A phenylalanine on a loop, next to a glutamate, marked the binding site on Rpo7, a DNA-directed RNA polymerase subunit from Candidatus Thermoplasmatota. The binder was a nanobody, numbered here sequentially rather than by an antibody scheme. All structures and binding outcomes came from computational prediction, and none was measured.

Target sequence: MGEDLEAVSSKIVQETFEGTMDKQDGLILVAENVERIGEGKIIHGDGAIYQDVAFDALTFKPEQHEVIDGIICDVVEFGAFCHIGPLDALIHKSQIMDDHIVIDAENKRMEGRETKHSLKVGDVVRARIVTISLNEMNPRESKIGLTMRQPGMGKQEWRREDSQ

Starting nanobody: QVQLVESGGGLVQAGGSLRLSCAASGFTSRIRYMRWYRQAPGKEREWVAAILRSGFEAYYADSVKGRFTISRDNAKNTVYLQMNSLKPEDTAVYYCNVALRRRSPTITDYWGQGTQVTVSA

Folding the sequences together gives this model.
Amino acid sequence: MGEDLEAVSSKIVQETFEGTMDKQDGLILVAENVERIGEGKIIHGDGAIYQDVAFDALTFKPEQHEVIDGIICDVVEFGAFCHIGPLDALIHKSQIMDDHIVIDAENKRMEGRETKHSLKVGDVVRARIVTISLNEMNPRESKIGLTMRQPGMGKQEWRREDSQ
Amino acid sequence: QVQLVESGGGLVQAGGSLRLSCAASGFTSRIRYMRWYRQAPGKEREWVAAILRSGFEAYYADSVKGRFTISRDNAKNTVYLQMNSLKPEDTAVYYCNVALRRRSPTITDYWGQGTQVTVSA
Repeated sequence: MGEDLEAVSSKIVQETFEGTMDKQDGLILVAENVERIGEGKIIHGDGAIYQDVAFDALTFKPEQHEVIDGIICDVVEFGAFCHIGPLDALIHKSQIMDDHIVIDAENKRMEGRETKHSLKVGDVVRARIVTISLNEMNPRESKIGLTMRQPGMGKQEWRREDSQ
Repeated sequence: QVQLVESGGGLVQAGGSLRLSCAASGFTSRIRYMRWYRQAPGKEREWVAAILRSGFEAYYADSVKGRFTISRDNAKNTVYLQMNSLKPEDTAVYYCNVALRRRSPTITDYWGQGTQVTVSA
């Protein structure tokens, strides 16, 4: 009875909103704690009942200049792809390190020529978001660009003292 | 699985142009990016250009930047390589490559059979 209404409302909200994105709130991962607001309304000709609801959402919203941790998931000739939660981002090769980079895309790794700092699939990195263009229609097609060419960024072992 | 068919290769004089095509079929909605590679006789395969499915732009090797243009037609699941101002050193077999995420988190590469491009002096 009332449990059926709450369960149906929660299922509809979850099916409608989870996995959707908007520019204000980002990507909705989980919707829960659905509460009905007011009475349902029927729109003539449609036959559907329209019910206002409130719910809590766990969201993911990347923001420009945000510092994040991510996991390298691919290395290609123009850079590295990085998991940053539910979305992937690109670190262009010019943004990886202050060194001339030799990329071995076949073995999914790269190395700085002078520093010998290396990066490979599976590495955990810290990066700053420098470009964002969210795609509300296809969230996985959102453009997210990262940089690691700033102090405190990159792999933990790269955070070395300056050589003299 | 993904199947790739390259076409558009041939013989052309230096300074000329060719347009290569790579038609993809199969799980094309999972394609993350598409690339062109080339391999001259006796040399290692080298990357030429890439285009992303997402909002990132096209990328080029230094040796072809400004002369080659990669593009795609999503309706046909086809990627193109427009090659202008061709030089004899562009002579090679050109391969299409796609990368996609399958059901697991791993990324899988697929390769075409290649198309021959020959640039005469």

In the starting model, the binder's Ala50, Leu52 and Tyr59 gathered around that phenylalanine, Phe78, while its Arg35, Tyr37 and Trp47 met the target's Glu77. Each step altered the working design, meaning the best one so far.

## Step 1: R35P

According to the prediction, the R35P variant bound far worse than the starting design. The binder's Arg35, in CDR1, had formed a salt bridge with the target's Glu77, and with proline no reliable complex emerged. Proline removed the charge and may also have strained the backbone.

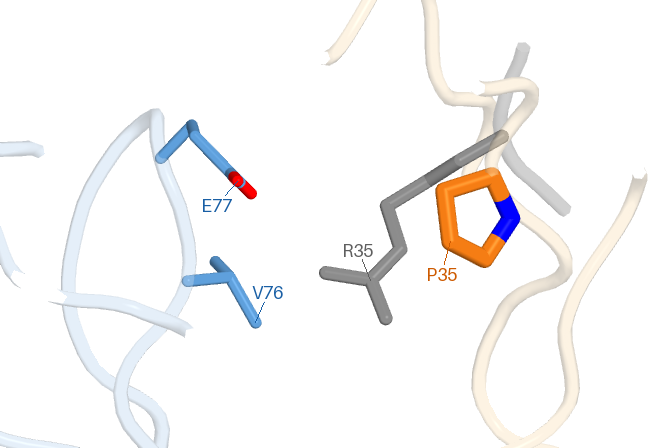
R35P beside target Val76 and Glu77, with the old side chain gray, the new one orange and target residues blue. The close-ups each come from a single predicted structure, whose polar contacts are dashed; only those that persist from model to model count as bonds in the text.

## Step 2: F56Y

F56Y was likely on par with the working design in predicted binding, and was not kept. In CDR2, Phe56 had only grazed the target's Lys143, and tyrosine made no lasting contact, so its hydroxyl apparently found no partner.

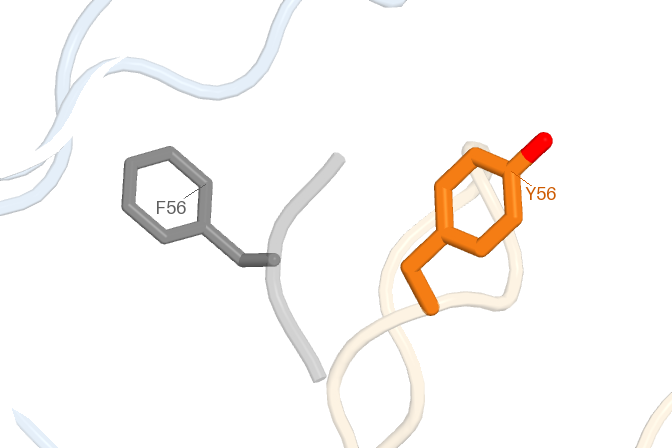
F56Y, with the old binder laid onto the new pose and no target residue near enough to draw.

## Step 3: R32F+P105L

For R32F+P105L, predicted binding improved, and the variant became the working design. CDR1 position 32 traded a salt bridge with the target's Asp88 for packing against Phe81 and Asp88. In CDR3, Leu105 reached the target's His83, where proline had made no stable contact, and the binder's Arg101 gained a hydrogen bond to that histidine. Added nonpolar contact plausibly helped, but neither replacement could be credited alone.

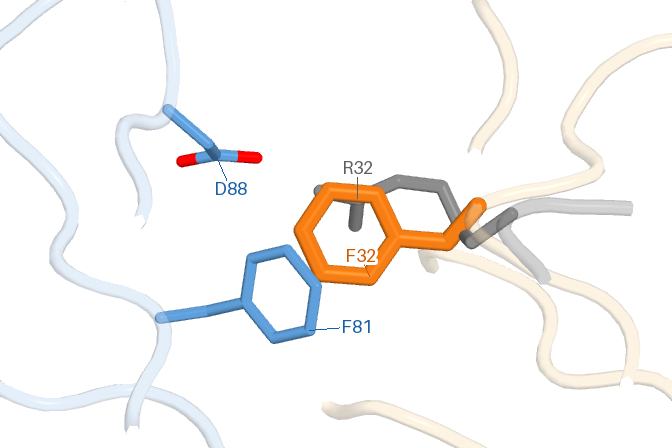
R32F with target Phe81 and Asp88.

## Step 4: R53Q

In modelled binding, R53Q left the binder level with the working design, and it was set aside. Arg53 in CDR2 had rested against the target's Arg140 and Glu141, whereas glutamine touched only Glu141. A positive charge seemed dispensable beside this mixed pair.

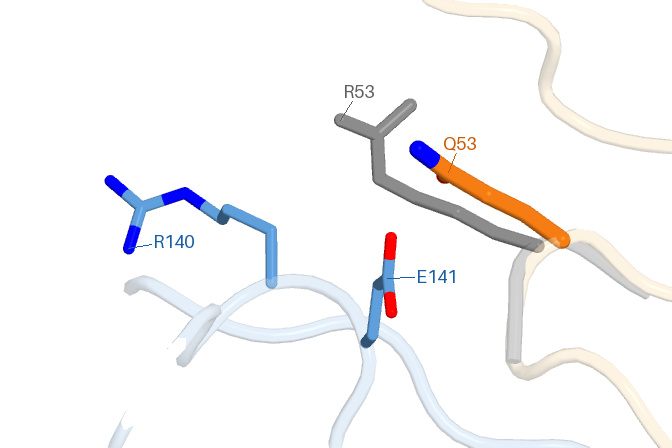
R53Q with target Arg140 and Glu141.

## Step 5: S54N

The S54N variant was expected to bind better and became the working design. Both serine and asparagine at this CDR2 position lay against the target's Glu141, so the contacts did not explain the gain.

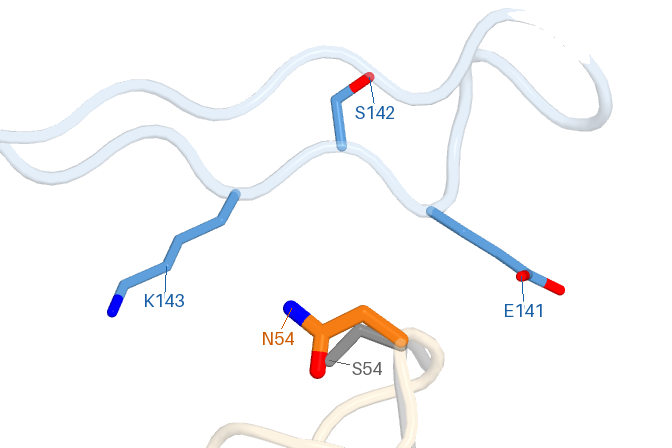
S54N with target Glu141, Ser142 and Lys143.

## Step 6: R53Q+L100A+S104P

By the prediction, R53Q+L100A+S104P bound no differently from the working design, which stayed. Gln53 again touched only the target's Glu141, while the binder's Arg30 picked up Arg140. In CDR3, position 100 had no consistent contact before or after. Pro104 newly met the target's His83, but the binder's Arg101 lost its hydrogen bond there, so gains and losses may have cancelled.

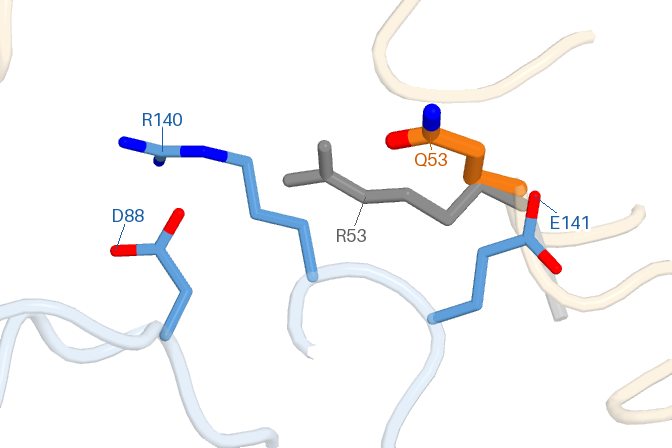
R53Q with target Asp88, Arg140 and Glu141.

## Step 7: Y59F+R101N+L105M

Y59F+R101N+L105M was predicted to be about as good a binder as the working design, and was not adopted. Phe59 in CDR2 preserved tyrosine's packing against the target's Phe78, Leu90 and His92, suggesting that the ring mattered more than the hydroxyl. Asn101 offered a hydrogen bond to the target's Asp88 in place of arginine's salt bridge there and hydrogen bond to His83. Met105, like leucine, lay against His83.

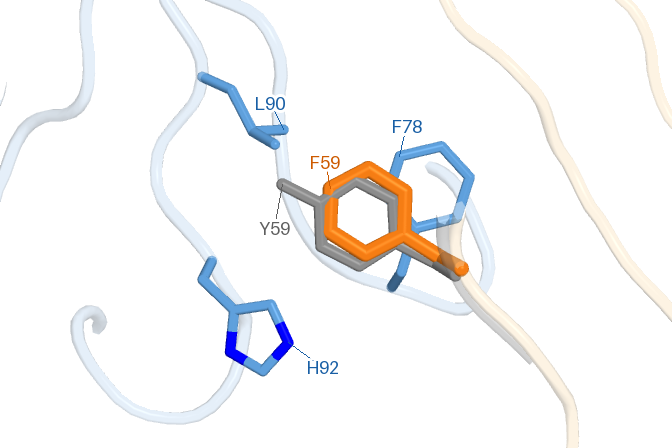
Y59F with target Phe78, Leu90 and His92.

## Step 8: R101V+L105F

With R101V+L105F, predicted binding weakened, and the pair was dropped. Val101 had no polar group for the target's His83 or Asp88 and lost both, while the bulkier Phe105 only brushed His83. The binder's Arg53 also left the target's Arg140. Either CDR3 replacement could have been responsible.

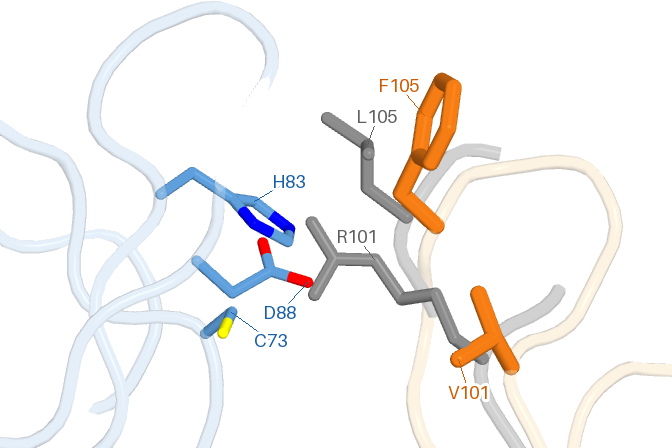
L105F and R101V with target Cys73, His83 and Asp88.

## Step 9: F32K+R53A

In computed binding, F32K+R53A made the binder inferior to the working design, and it was discarded. Lys32 still met the target's Phe81 but no longer Asp88, and Ala53 lost Arg140 and scarcely reached Glu141. CDR3 also gave up contacts with the target's His83 and Asp74, hinting that the disturbance spread beyond the replaced residues.

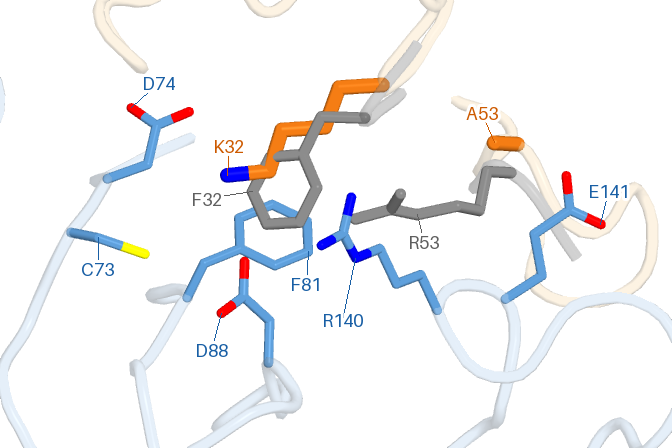
F32K and R53A with target residues including Phe81, Asp88, Arg140 and Glu141.

## Step 10: Y33D+L105Y

The Y33D+L105Y variant was expected to bind far worse and was rejected. Tyr33 in CDR1 had hydrogen-bonded to the target's Asp74 and packed against Asp74, Val76 and Phe81, while Leu105 had met His83. The variant had no dependable pose. Aspartate removed the ring and would have put like charges together near Asp74, although the bulk of Tyr105 may have contributed.

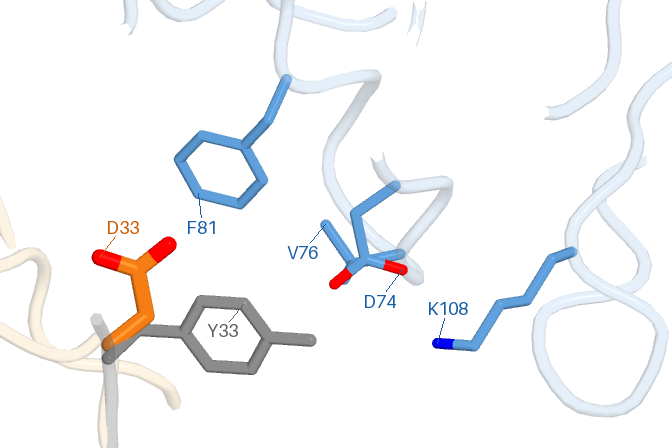
Y33D laid onto the earlier design's pose, with target Asp74, Val76, Phe81 and Lys108.

## Step 11: R101K+S104P+T106Q

According to the prediction, R101K+S104P+T106Q bound better, and it became the working design. Lys101 kept the salt bridge to the target's Asp88 without arginine's hydrogen bond to His83. Pro104 settled against His83, and the binder's Leu105 moved from there to the target's Cys73. Position 106 remained without a lasting contact. CDR3 may have seated better as a whole, since S104P had brought no net gain among the replacements of step 6.

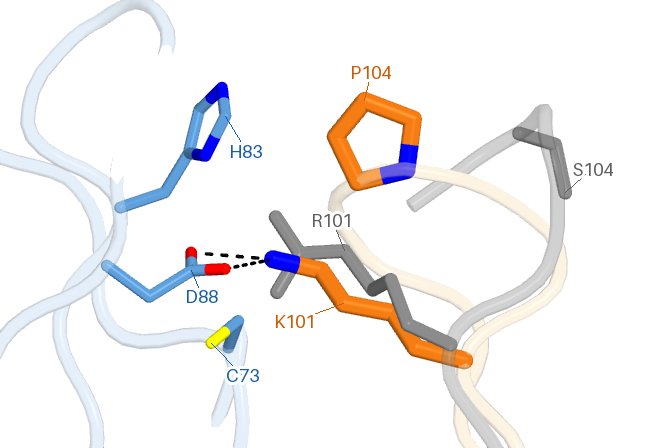
R101K and S104P with target Cys73, His83 and Asp88.

## Step 12: Y33F+L105M

Y33F+L105M was predicted to be a far poorer binder than the working design, and was not kept. No credible pose remained. Phe33 lacked the hydroxyl for hydrogen bonding to the target's Asp74, and Met105 replaced a leucine that had packed against the target's Ile71 and Cys73. Methionine had been tolerated in step 7, which cast suspicion on the missing hydroxyl, though CDR3 had changed since then.

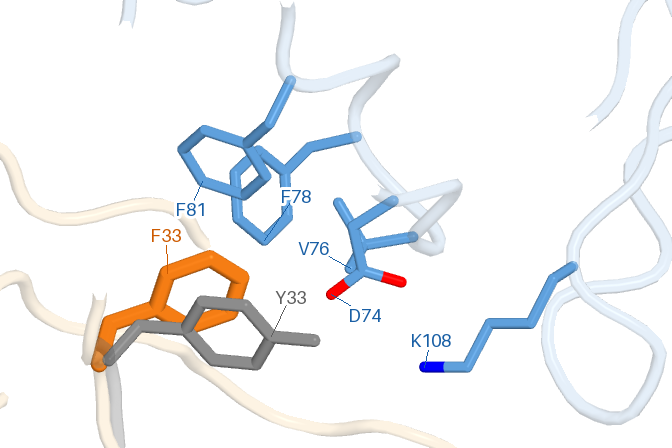
Y33F laid onto the earlier design's pose, with target residues including Asp74, Val76 and Phe81.

## Step 13: L105V

For L105V, predicted binding was essentially unchanged, so leucine stayed. The shorter valine held the target's Cys73 but lost Ile71, while the binder's Lys101 added packing against the target's Asp88. Reaching Ile71 appeared optional.

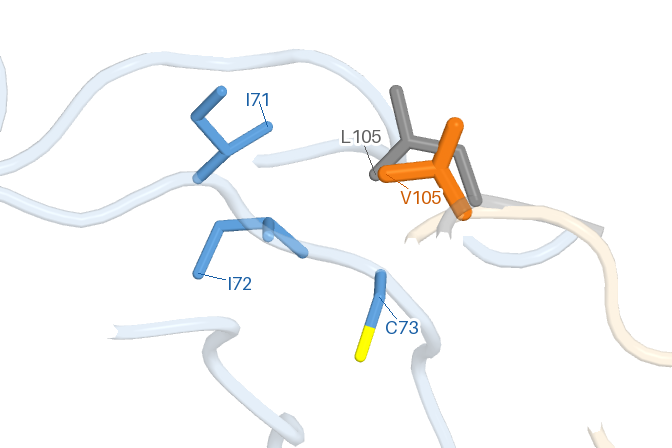
L105V with target Ile71, Ile72 and Cys73.

## Step 14: R35H+L52V+R53L

In modelled binding, R35H+L52V+R53L left the binder far inferior to the working design, and it was dropped. His35 lay against the target's Val76 instead of forming a salt bridge with Glu77, and the binder's framework Tyr37 lost Glu77 too. Val52 retained the target's Phe78 and Phe81, but Leu53 lost Arg140 and only skimmed Glu141, and the binder's Tyr59 left His92.

A new backbone hydrogen bond from binder Gly55 to target Glu141 and a salt bridge from binder Glu57 to target Lys143 did not compensate. Losing Glu77 was the likeliest cause, though it was not isolated.

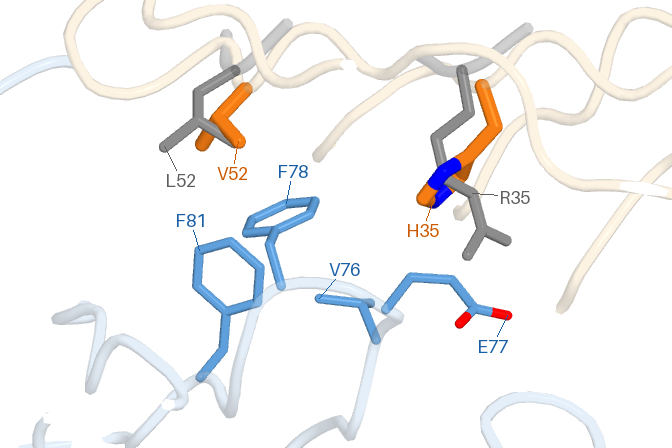
L52V and R35H with target Val76, Glu77, Phe78 and Phe81.

## Step 15: R35F

The R35F variant was expected to bind far worse and was rejected. Phenylalanine could not form arginine's salt bridge with the target's Glu77, and no convincing complex was found. Proline, histidine and phenylalanine all lacked a long, reliably positive side chain, which suggested a common cause beyond backbone strain.

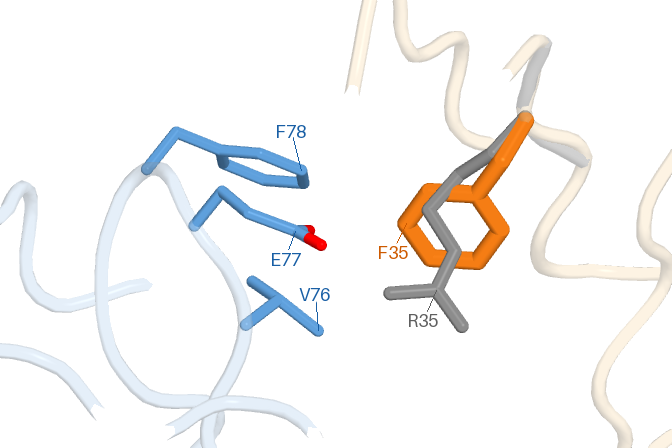
R35F laid onto the earlier design's pose, with target Val76, Glu77 and Phe78.

## Step 16: Y59L+L105I

By the prediction, Y59L+L105I bound worse than the working design, and it was not adopted. Leu59 kept the target's Phe78 but lost Leu90 and His92, whereas Ile105 preserved leucine's contacts with Ile71 and Cys73. The missing ring at position 59 was therefore the more probable cause.

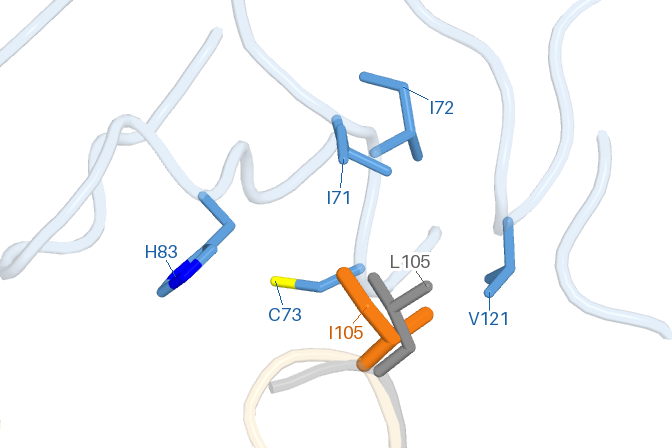
L105I with target residues including Ile71, Cys73 and His83.

## What the predictions favored

The best design came from step 11. It carried R32F+S54N+R101K+S104P+P105L+T106Q and was predicted to bind far better than the start, with a confidently modelled interface.

Final nanobody: QVQLVESGGGLVQAGGSLRLSCAASGFTSRIFYMRWYRQAPGKEREWVAAILRNGFEAYYADSVKGRFTISRDNAKNTVYLQMNSLKPEDTAVYYCNVALKRRPLQITDYWGQGTQVTVSA

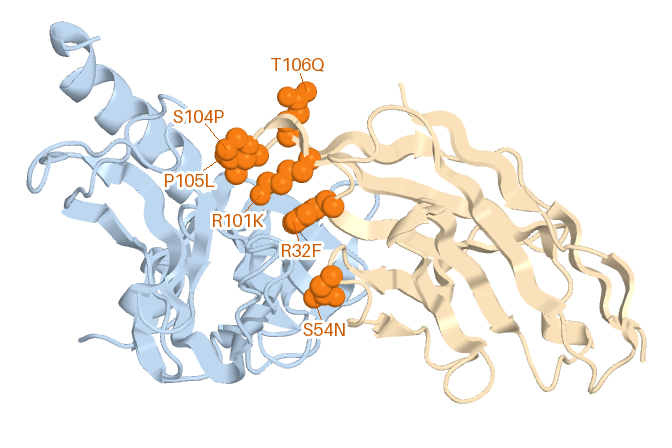
The whole final complex, with the target pale blue, the binder pale orange and side chains differing from the start as orange spheres.

The predictions most strongly favored keeping the binder's Arg35 for the target's Glu77, supported by Tyr37, and its Tyr33 for Asp74, Val76 and Phe81. Every variant that replaced Arg35 or Tyr33 fared far worse, although Tyr33 was never changed alone. Around the target's Phe78 and Phe81, the favored designs offered nonpolar surface from Phe32, Trp47, Ala50 and Leu52, with an aromatic ring at position 59 extending to the target's Leu90 and His92.

In CDR3, they had a positive or hydrogen-bonding side chain at position 101 for the target's Asp88, proline at 104 against His83, and an aliphatic residue at 105 near Cys73. Beside the target's Glu141, asparagine was preferred to serine at binder position 54, and arginine or glutamine served at 53. On the weaker evidence of combined replacements, the choices to avoid were lysine at 32, alanine or leucine at 53, leucine at 59, valine at 101 and aromatic rings at 105.